# Side-chain substitutions in a nanobody against KhpA

The target is the RNA-binding protein KhpA.

Target sequence: MKELLETMITPLIKYPEYLNIDVKEEPDKAVYHVIVHQDDVGRVIGKNGRVAKSIRTVVYAANRDKTRKVYVDIM

Starting nanobody, numbered sequentially rather than by an antibody scheme: QLQLVESGGGLVQAGGSMRLSCAASGSDKDYVMGWHRQAPGKQRELVAAIFGGLTAYDDSVKGRFTISRDNTKNTVYLQMNSLKVEDTAVYYCARLHLENNVVYYYWGQGTQVTVSS

This is the structural model for those sequences.
């Protein structure tokens, strides 16, 4: 999942050295905290949130572990 | 009304190549388009997705498959190279829609891909 997020996010950002993805795992969910350079946040969110919505769509569709919900938080 | 029509499937030898096509009609919303596959006895799983010039791939096909889109024809393609017997499956084109944190799928009818050794 981390690698999938990196593959989608890296082409969008100007400062890839600031990209950091932390996973917080809990019994019934995993939360992926995506941290990018302040100047890159708008590129990852996109106009009207369209890019972020698409990223979430792909991540959720790729999740094979039905016992754990997956969330993506972009900061 | 959305309609998805897949084509291009068939029989191919291992190591060969094949290109699948998905002609879409209907809405021009910001939906993710994807290819999924279902092998015998397995669940349907995402193979590749395309949105806004970005692509994503399952690890099992990375480097061998390429998803692309021709917006003038409203058609999505899956170029499959270096095919393996384990790639044998029914391949489905889908439009994915996220609403209230739930992914909804609009499926095509599927096209059979059979890879022989």
């Amino acid at each position: 999942m981390k690698e999938l997020l990196e593959t989608m996010i890296t082409p969008l950002i100007k400062y890839p050295e600031y990209l950091n993805i932390d996973v917080k795992e809990e019994p019934d969910k995993a939360v992926y905290h995506v941290i990018v350079h302040q100047d890159d946040v708008g590129r990852v969110i996109g106009k009207n949130g369209r890019v972020a919505k698409s990223i979430r769509t792909v991540v959720y569709a790729a999740n094979r572990d039905k016992t754990r919900k997956v969330y993506v938080d972009i900061m | 009304q959305l309609q998805l029509v897949e084509s291009g499937g068939g029989l191919v030898q291992a190591g060969g190549s094949m290109r699948l096509s998905c002609a879409a009609s209907g809405s021009d919303k910001d939906y993710v388009m994807g290819w999924h596959r279902q092998a015998p006895g397995k669940q349907r799983e995402l193979v590749a997705a395309i949105f806004g010039g970005l692509t994503a791939y399952d690890d099992s096909v990375k480097g061998r498959f390429t998803i692309s889109r021709d917006n003038t024809k409203n058609t999505v393609y899956l170029q499959m190279n270096s095919l393996k017997v384990e790639d044998t499956a029914v391949y489905y084109c889908a439009r994915l829609h996220l609403e209230n944190n739930v992914v909804y799928y609009y499926w095509g009818q599927g096209t059979q891909v059979t890879v022989s050794s």

All structures and changes in binding described here are computational predictions, not experimental observations.

## Trial 1: D to N at position 30

Incorporating N in place of D at position 30, in CDR1, is predicted to leave affinity about the same. The binder's D30 lies against target R50 and forms a salt bridge with it, while N30 keeps only the packing. The charge pair therefore seems to add little, and the starting design is retained.

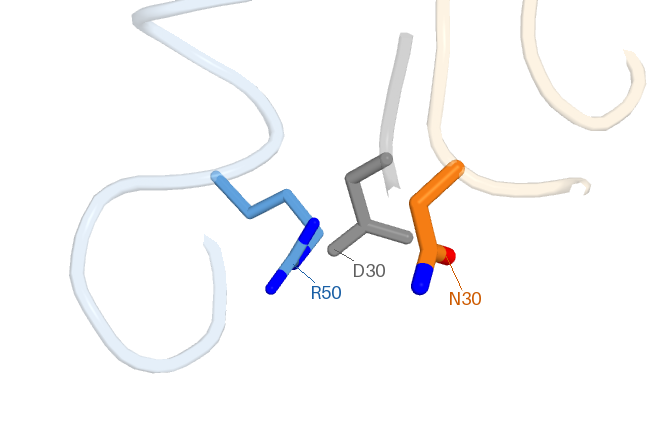
D to N at position 30 beside target R50, with the old side chain gray, the new one orange and target residues blue. Each close-up shows one of several predicted models, with close polar atoms joined by dashes; the text follows the consensus of the predictions, so the two can differ.

## Trial 2: L to F at position 54

The predicted affinity conferred by L to F at position 54, in CDR2, roughly equals that of the starting design. L54 touches target L12, whereas F54 reaches target M8, S54, I55 and V58. The binder's F51 meanwhile loses M8, I55 and V58, so one ring appears merely to take over from another. Leucine stays.

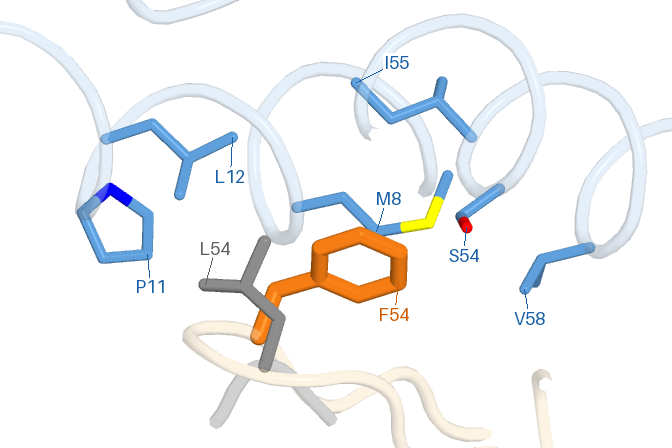
L to F at position 54, with target M8, P11, L12, S54, I55 and V58.

## Trial 3: L to E at position 54 and Y to I at position 57

The variant with L to E at position 54 and Y to I at position 57 is predicted to bind far worse. Beforehand, L54 rests on target L12 and Y57 grazes target L4; afterwards, no reliable binding geometry emerges. A carboxylate facing a nonpolar surface is a plausible cause, but the two CDR2 substitutions cannot be separated. Neither is kept.

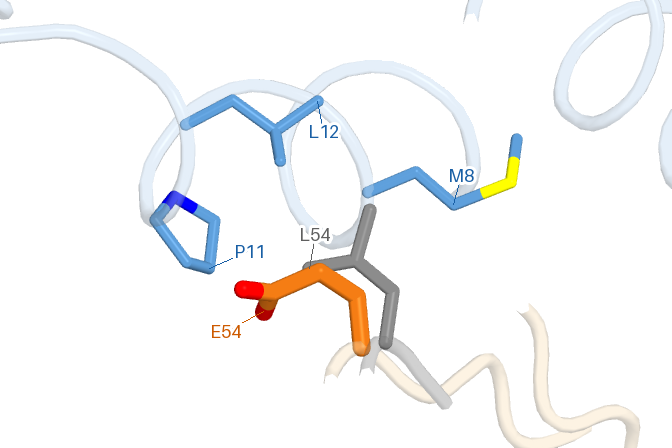
L to E at position 54, with target M8, P11 and L12.

## Trial 4: H to E at position 97

Incorporating E in place of H at position 97, in CDR3, is expected to boost affinity. Neither side chain touches the target consistently. Elsewhere, binder L46 gains contact with target A61 and binder F51 loses target I55, but these shifts do not clearly explain the gain. This variant becomes the best design so far.

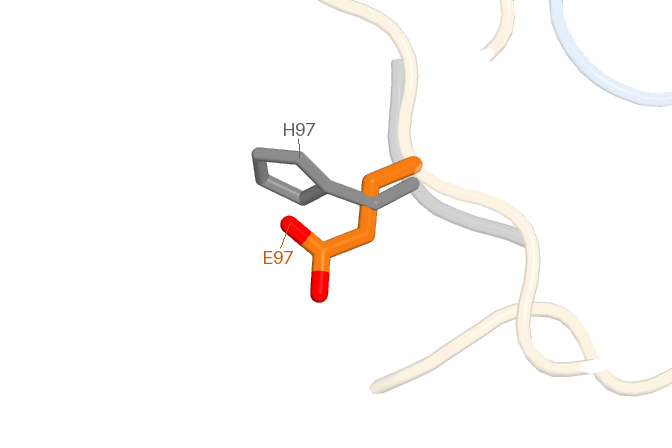
H to E at position 97, with no target residue near enough to be drawn.

## Trial 5: L to Q at position 98 and Y to K at position 105

The computed affinity conferred by L to Q at position 98 with Y to K at position 105 falls far below that of the best design so far. L98 spans target K53, R56, T57 and Y60, while Q98 keeps only the last two, and binder L96 also loses T57. K105 meets target A61, as the tyrosine does. Reduced nonpolar packing along CDR3 may be responsible, though either substitution could contribute. Both are dropped.

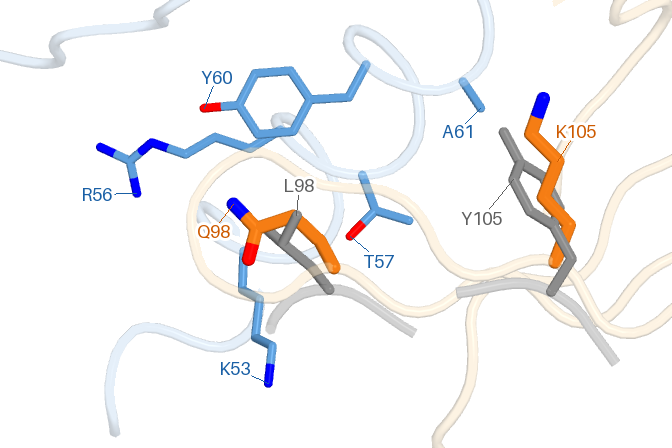
L to Q at position 98 and Y to K at position 105, with target K53, R56, T57, Y60 and A61.

## Trial 6: V to I at position 32

The variant with V to I at position 32, in CDR1, is predicted to bind far worse. Both side chains sit against target S54 and T57, and binder K62 even gains a hydrogen bond to target T7. The contacts alone do not explain the loss; possibly the helix lies too close to admit an extra carbon. Valine stays.

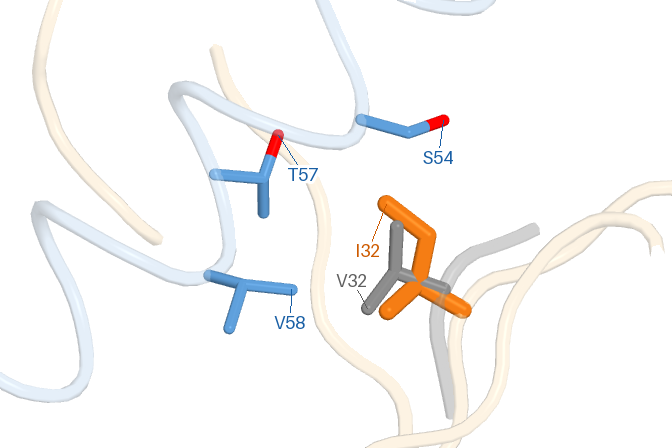
V to I at position 32, with target S54, T57 and V58.

## Trial 7: L to Y at position 98

Incorporating Y in place of L at position 98 is predicted to reduce affinity. Tyrosine preserves the contacts with target K53, R56, T57 and Y60, and both it and binder N101 form new hydrogen bonds to Y60. Such bonds must compete with water, and they may not compensate for a rigid ring fitting less well than leucine. The substitution is set aside.

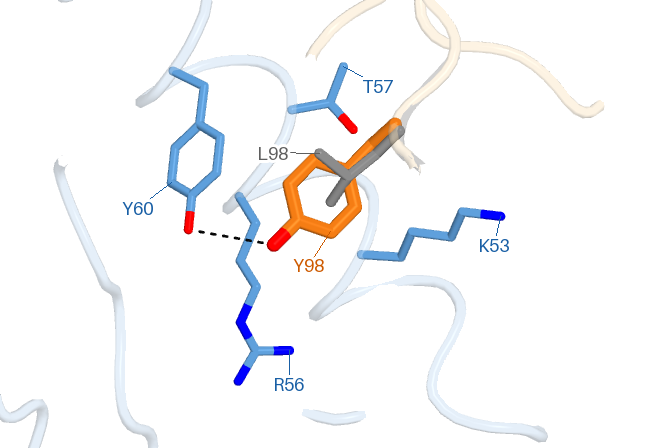
L to Y at position 98, with target K53, R56, T57 and Y60.

## Trial 8: V to Y at position 32

The modelled affinity conferred by V to Y at position 32 trails that of the best design so far by a wide margin. Valine fits against target S54 and T57, but the tyrosine variant cannot be placed with confidence. Together with the isoleucine result, this suggests a tight size limit, and V32 remains.

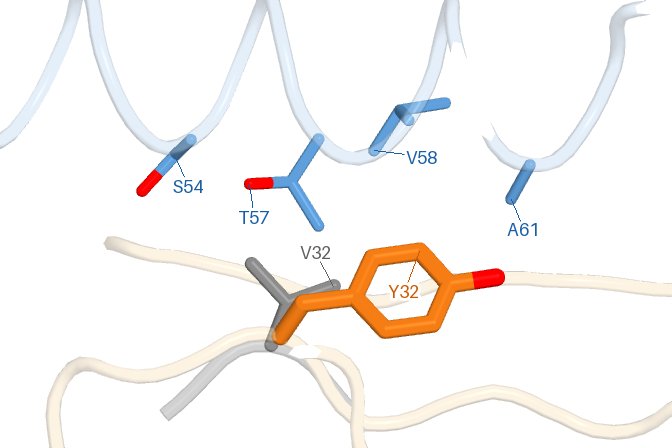
V to Y at position 32, with target S54, T57, V58 and A61.

## Trial 9: D to I at position 28 and A to G at position 56

The variant with D to I at position 28 and A to G at position 56 is predicted to bind better. Position 28, in CDR1, has no lasting target contact in either form. In CDR2, A56 leans on target M8, while G56 only brushes L4 and M8. Glycine may let the loop settle differently, but the gain cannot be assigned to either substitution. Both are carried forward alongside E97.

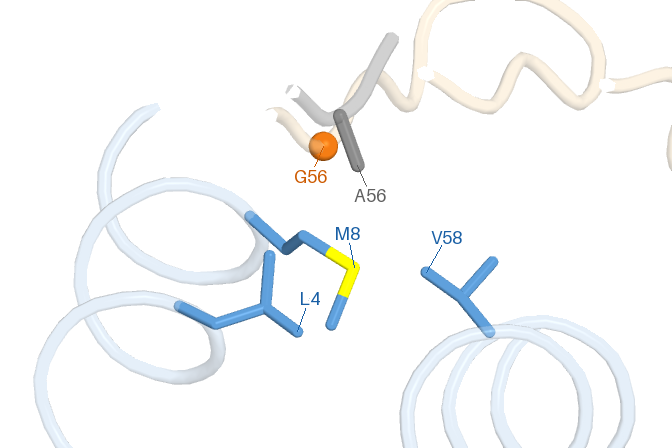
A to G at position 56, with target L4, M8 and V58.

## Trial 10: A to N at position 49

Incorporating N in place of A at position 49, in CDR2, is expected to reduce affinity sharply. The alanine methyl group meets target V58, whereas the asparagine variant has no dependable bound arrangement. A larger, polar amide probably suits this close hydrophobic contact poorly. Alanine is retained.

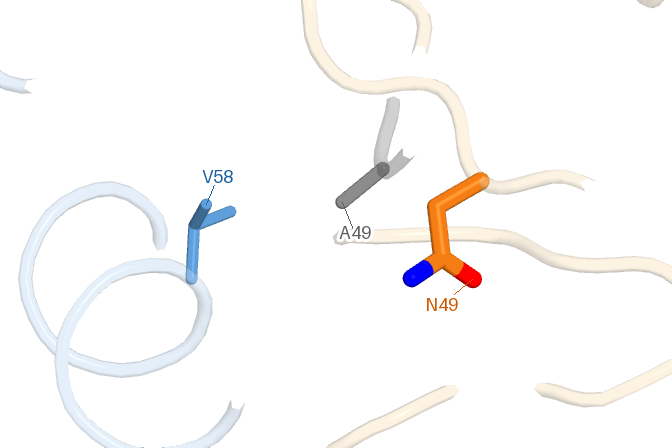
A to N at position 49, with target V58.

## Trial 11: G to R at position 56

The predicted affinity conferred by G to R at position 56 is far below that of the best design so far. Where glycine skims target L4 and M8, arginine presses against L4 and V58. Binder F51 loses target R50, and binder L54, which touches target I55 in the best design so far, exchanges it for L12. The bulky, charged side chain seems to displace its neighbours on a nonpolar patch. Glycine stays.

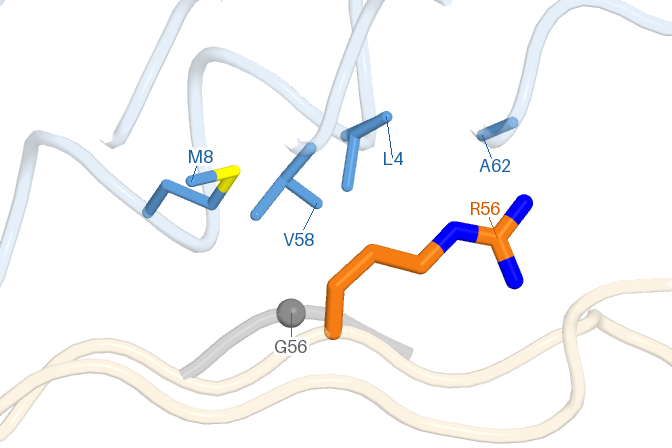
G to R at position 56, with target L4, M8, V58 and A62.

## Trial 12: N to G at position 101

The variant with N to G at position 101, in CDR3, is predicted to bind about as well as the best design so far. N101 lies against target Y60, which glycine hardly reaches. That contact appears dispensable, but removing it brings no clear benefit, and N101 remains.

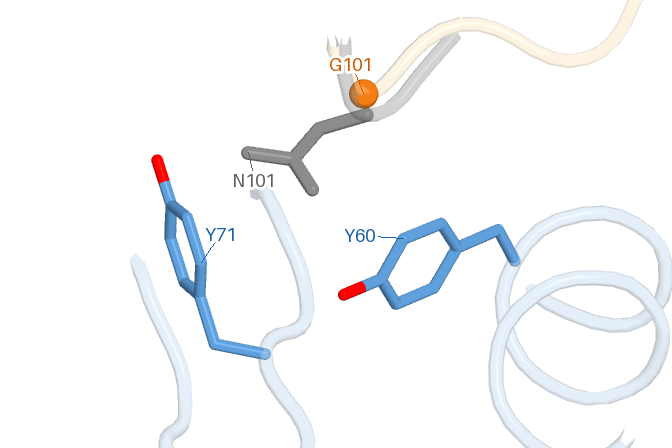
N to G at position 101, with target Y60 and Y71.

## Trial 13: V to H at position 32 and F to H at position 51

Incorporating V to H at position 32 and F to H at position 51 is predicted to reduce affinity greatly. Both histidines hydrogen-bond to target S54, and H32 retains valine's contacts with S54 and T57. However, H51 lacks the contact that F51 makes with target R50, and binder D30 loses its salt bridge to that arginine. Binder D59 also comes against the like-charged target E3. Burying two polar rings may cost more than their bonds return, though their separate effects are unknown. Neither is kept.

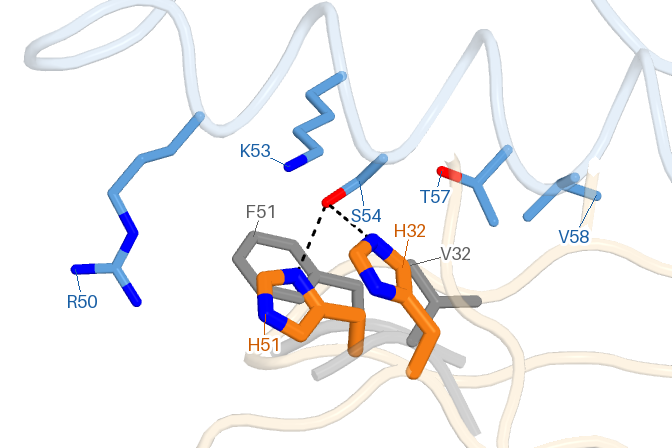
V to H at position 32 and F to H at position 51, with target R50, K53, S54, T57 and V58.

## Trial 14: F to M at position 51 and Y to L at position 105

The computed affinity conferred by F to M at position 51 with Y to L at position 105 lags far behind that of the best design so far. F51 contacts target R50 and S54, while M51 contacts M8, S54 and V58. L105 gives up tyrosine's faint touch on target A61. Binder L46 also loses A61, and binder L54 trades target M8 and I55 for L12. Either missing ring could underlie this rearrangement, and both substitutions are dropped.

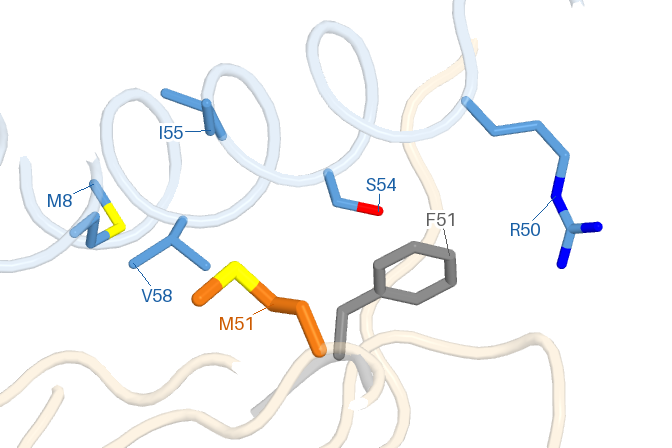
F to M at position 51, with target M8, R50, S54, I55 and V58.

## Trial 15: Y to M at position 105

The variant with Y to M at position 105 is predicted to bind worse. Methionine engages target A61 more fully than tyrosine does, so direct contact does not account for the result. Since every variant lacking Y105 fares worse, its ring may help support the shape of CDR3. Tyrosine stays.

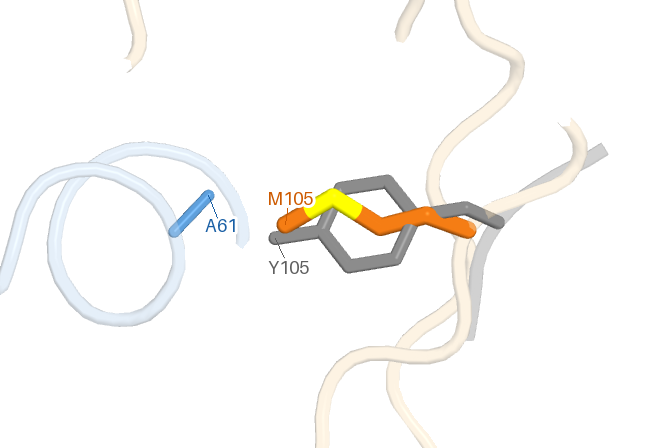
Y to M at position 105, with target A61.

## Trial 16: L to I at position 54

Incorporating I in place of L at position 54 is expected to boost affinity. L54 touches target M8 and I55, while I54 covers M8, P11 and L12. Binder F51 leaves target R50 and gains M8, I55 and V58. Unlike phenylalanine at position 54, the β-branched isoleucine appears to complement F51, so that the pair covers more hydrophobic surface. The substitution is carried forward.

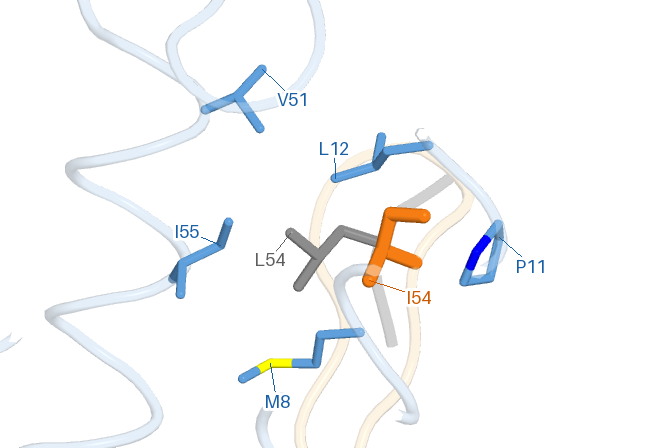
L to I at position 54, with target M8, P11, L12, V51 and I55.

## Trial 17: N to I at position 101

The predicted affinity conferred by N to I at position 101 roughly equals that of the best design so far. Isoleucine keeps the contact with target Y60 and adds K69 and Y71. With glycine also making little difference, packing here seems to count for little. Asparagine is retained.

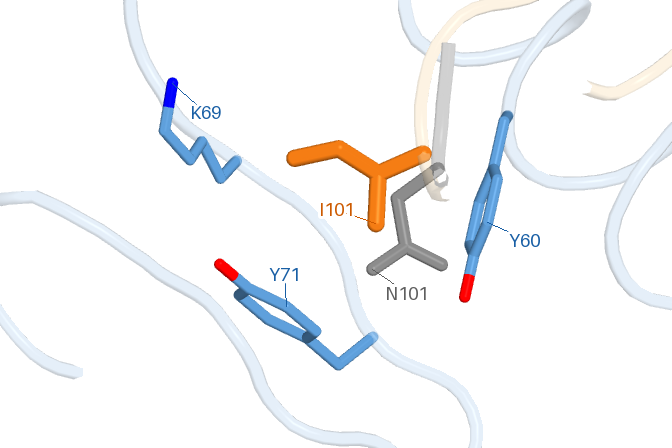
N to I at position 101, with target Y60, K69 and Y71.

## Trial 18: F to P at position 51

The variant with F to P at position 51 is predicted to bind worse. Proline keeps target S54 and V58 but loses M8 and I55, and binder I54 loses target P11. The small ring probably covers too little of this patch and may also constrain the backbone. Phenylalanine stays.

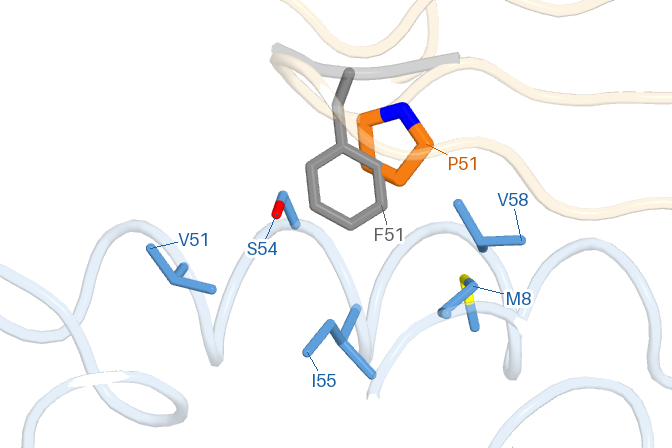
F to P at position 51, with target M8, V51, S54, I55 and V58.

## The best design overall

The best design is the variant from trial 16, which is predicted to bind far better than the start. It combines D to I at position 28, L to I at position 54, A to G at position 56 and H to E at position 97.

Final sequence: QLQLVESGGGLVQAGGSMRLSCAASGSIKDYVMGWHRQAPGKQRELVAAIFGGITGYDDSVKGRFTISRDNTKNTVYLQMNSLKVEDTAVYYCARLELENNVVYYYWGQGTQVTVSS

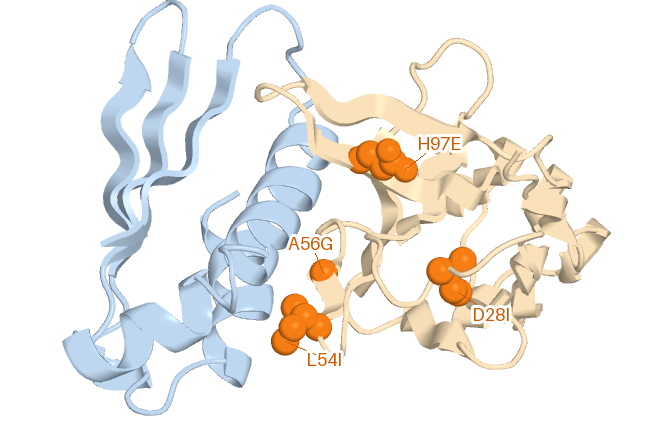
The whole final complex, with the target pale blue, the binder pale orange and the side chains that differ from the start as orange spheres.

## What KhpA wants from a binder

The predictions favor closely fitted nonpolar side chains against the target's helices. In CDR2, aromatic F51 and branched I54 share the patch formed by target M8, P11, L12, I55 and V58, with small residues preferred at binder positions 49 and 56. Binder position 32 favors compact valine against target S54 and T57, and position 98 favors leucine across target K53, R56, T57 and Y60. Binder E45 and D58 form salt bridges with target R64, although no trial tests their worth.

Residues with little direct contact also matter: the predictions favor E97 and Y105 in the binder, and I28 in combination with G56. Positions 30 and 101 tolerate the substitutions tried. The changes to avoid are added bulk at positions 32, 49 and 56, loss of the aromatic rings at 51 and 105, and probably polar or charged groups on the hydrophobic patch. Extra contacts or hydrogen bonds do not by themselves improve predicted binding.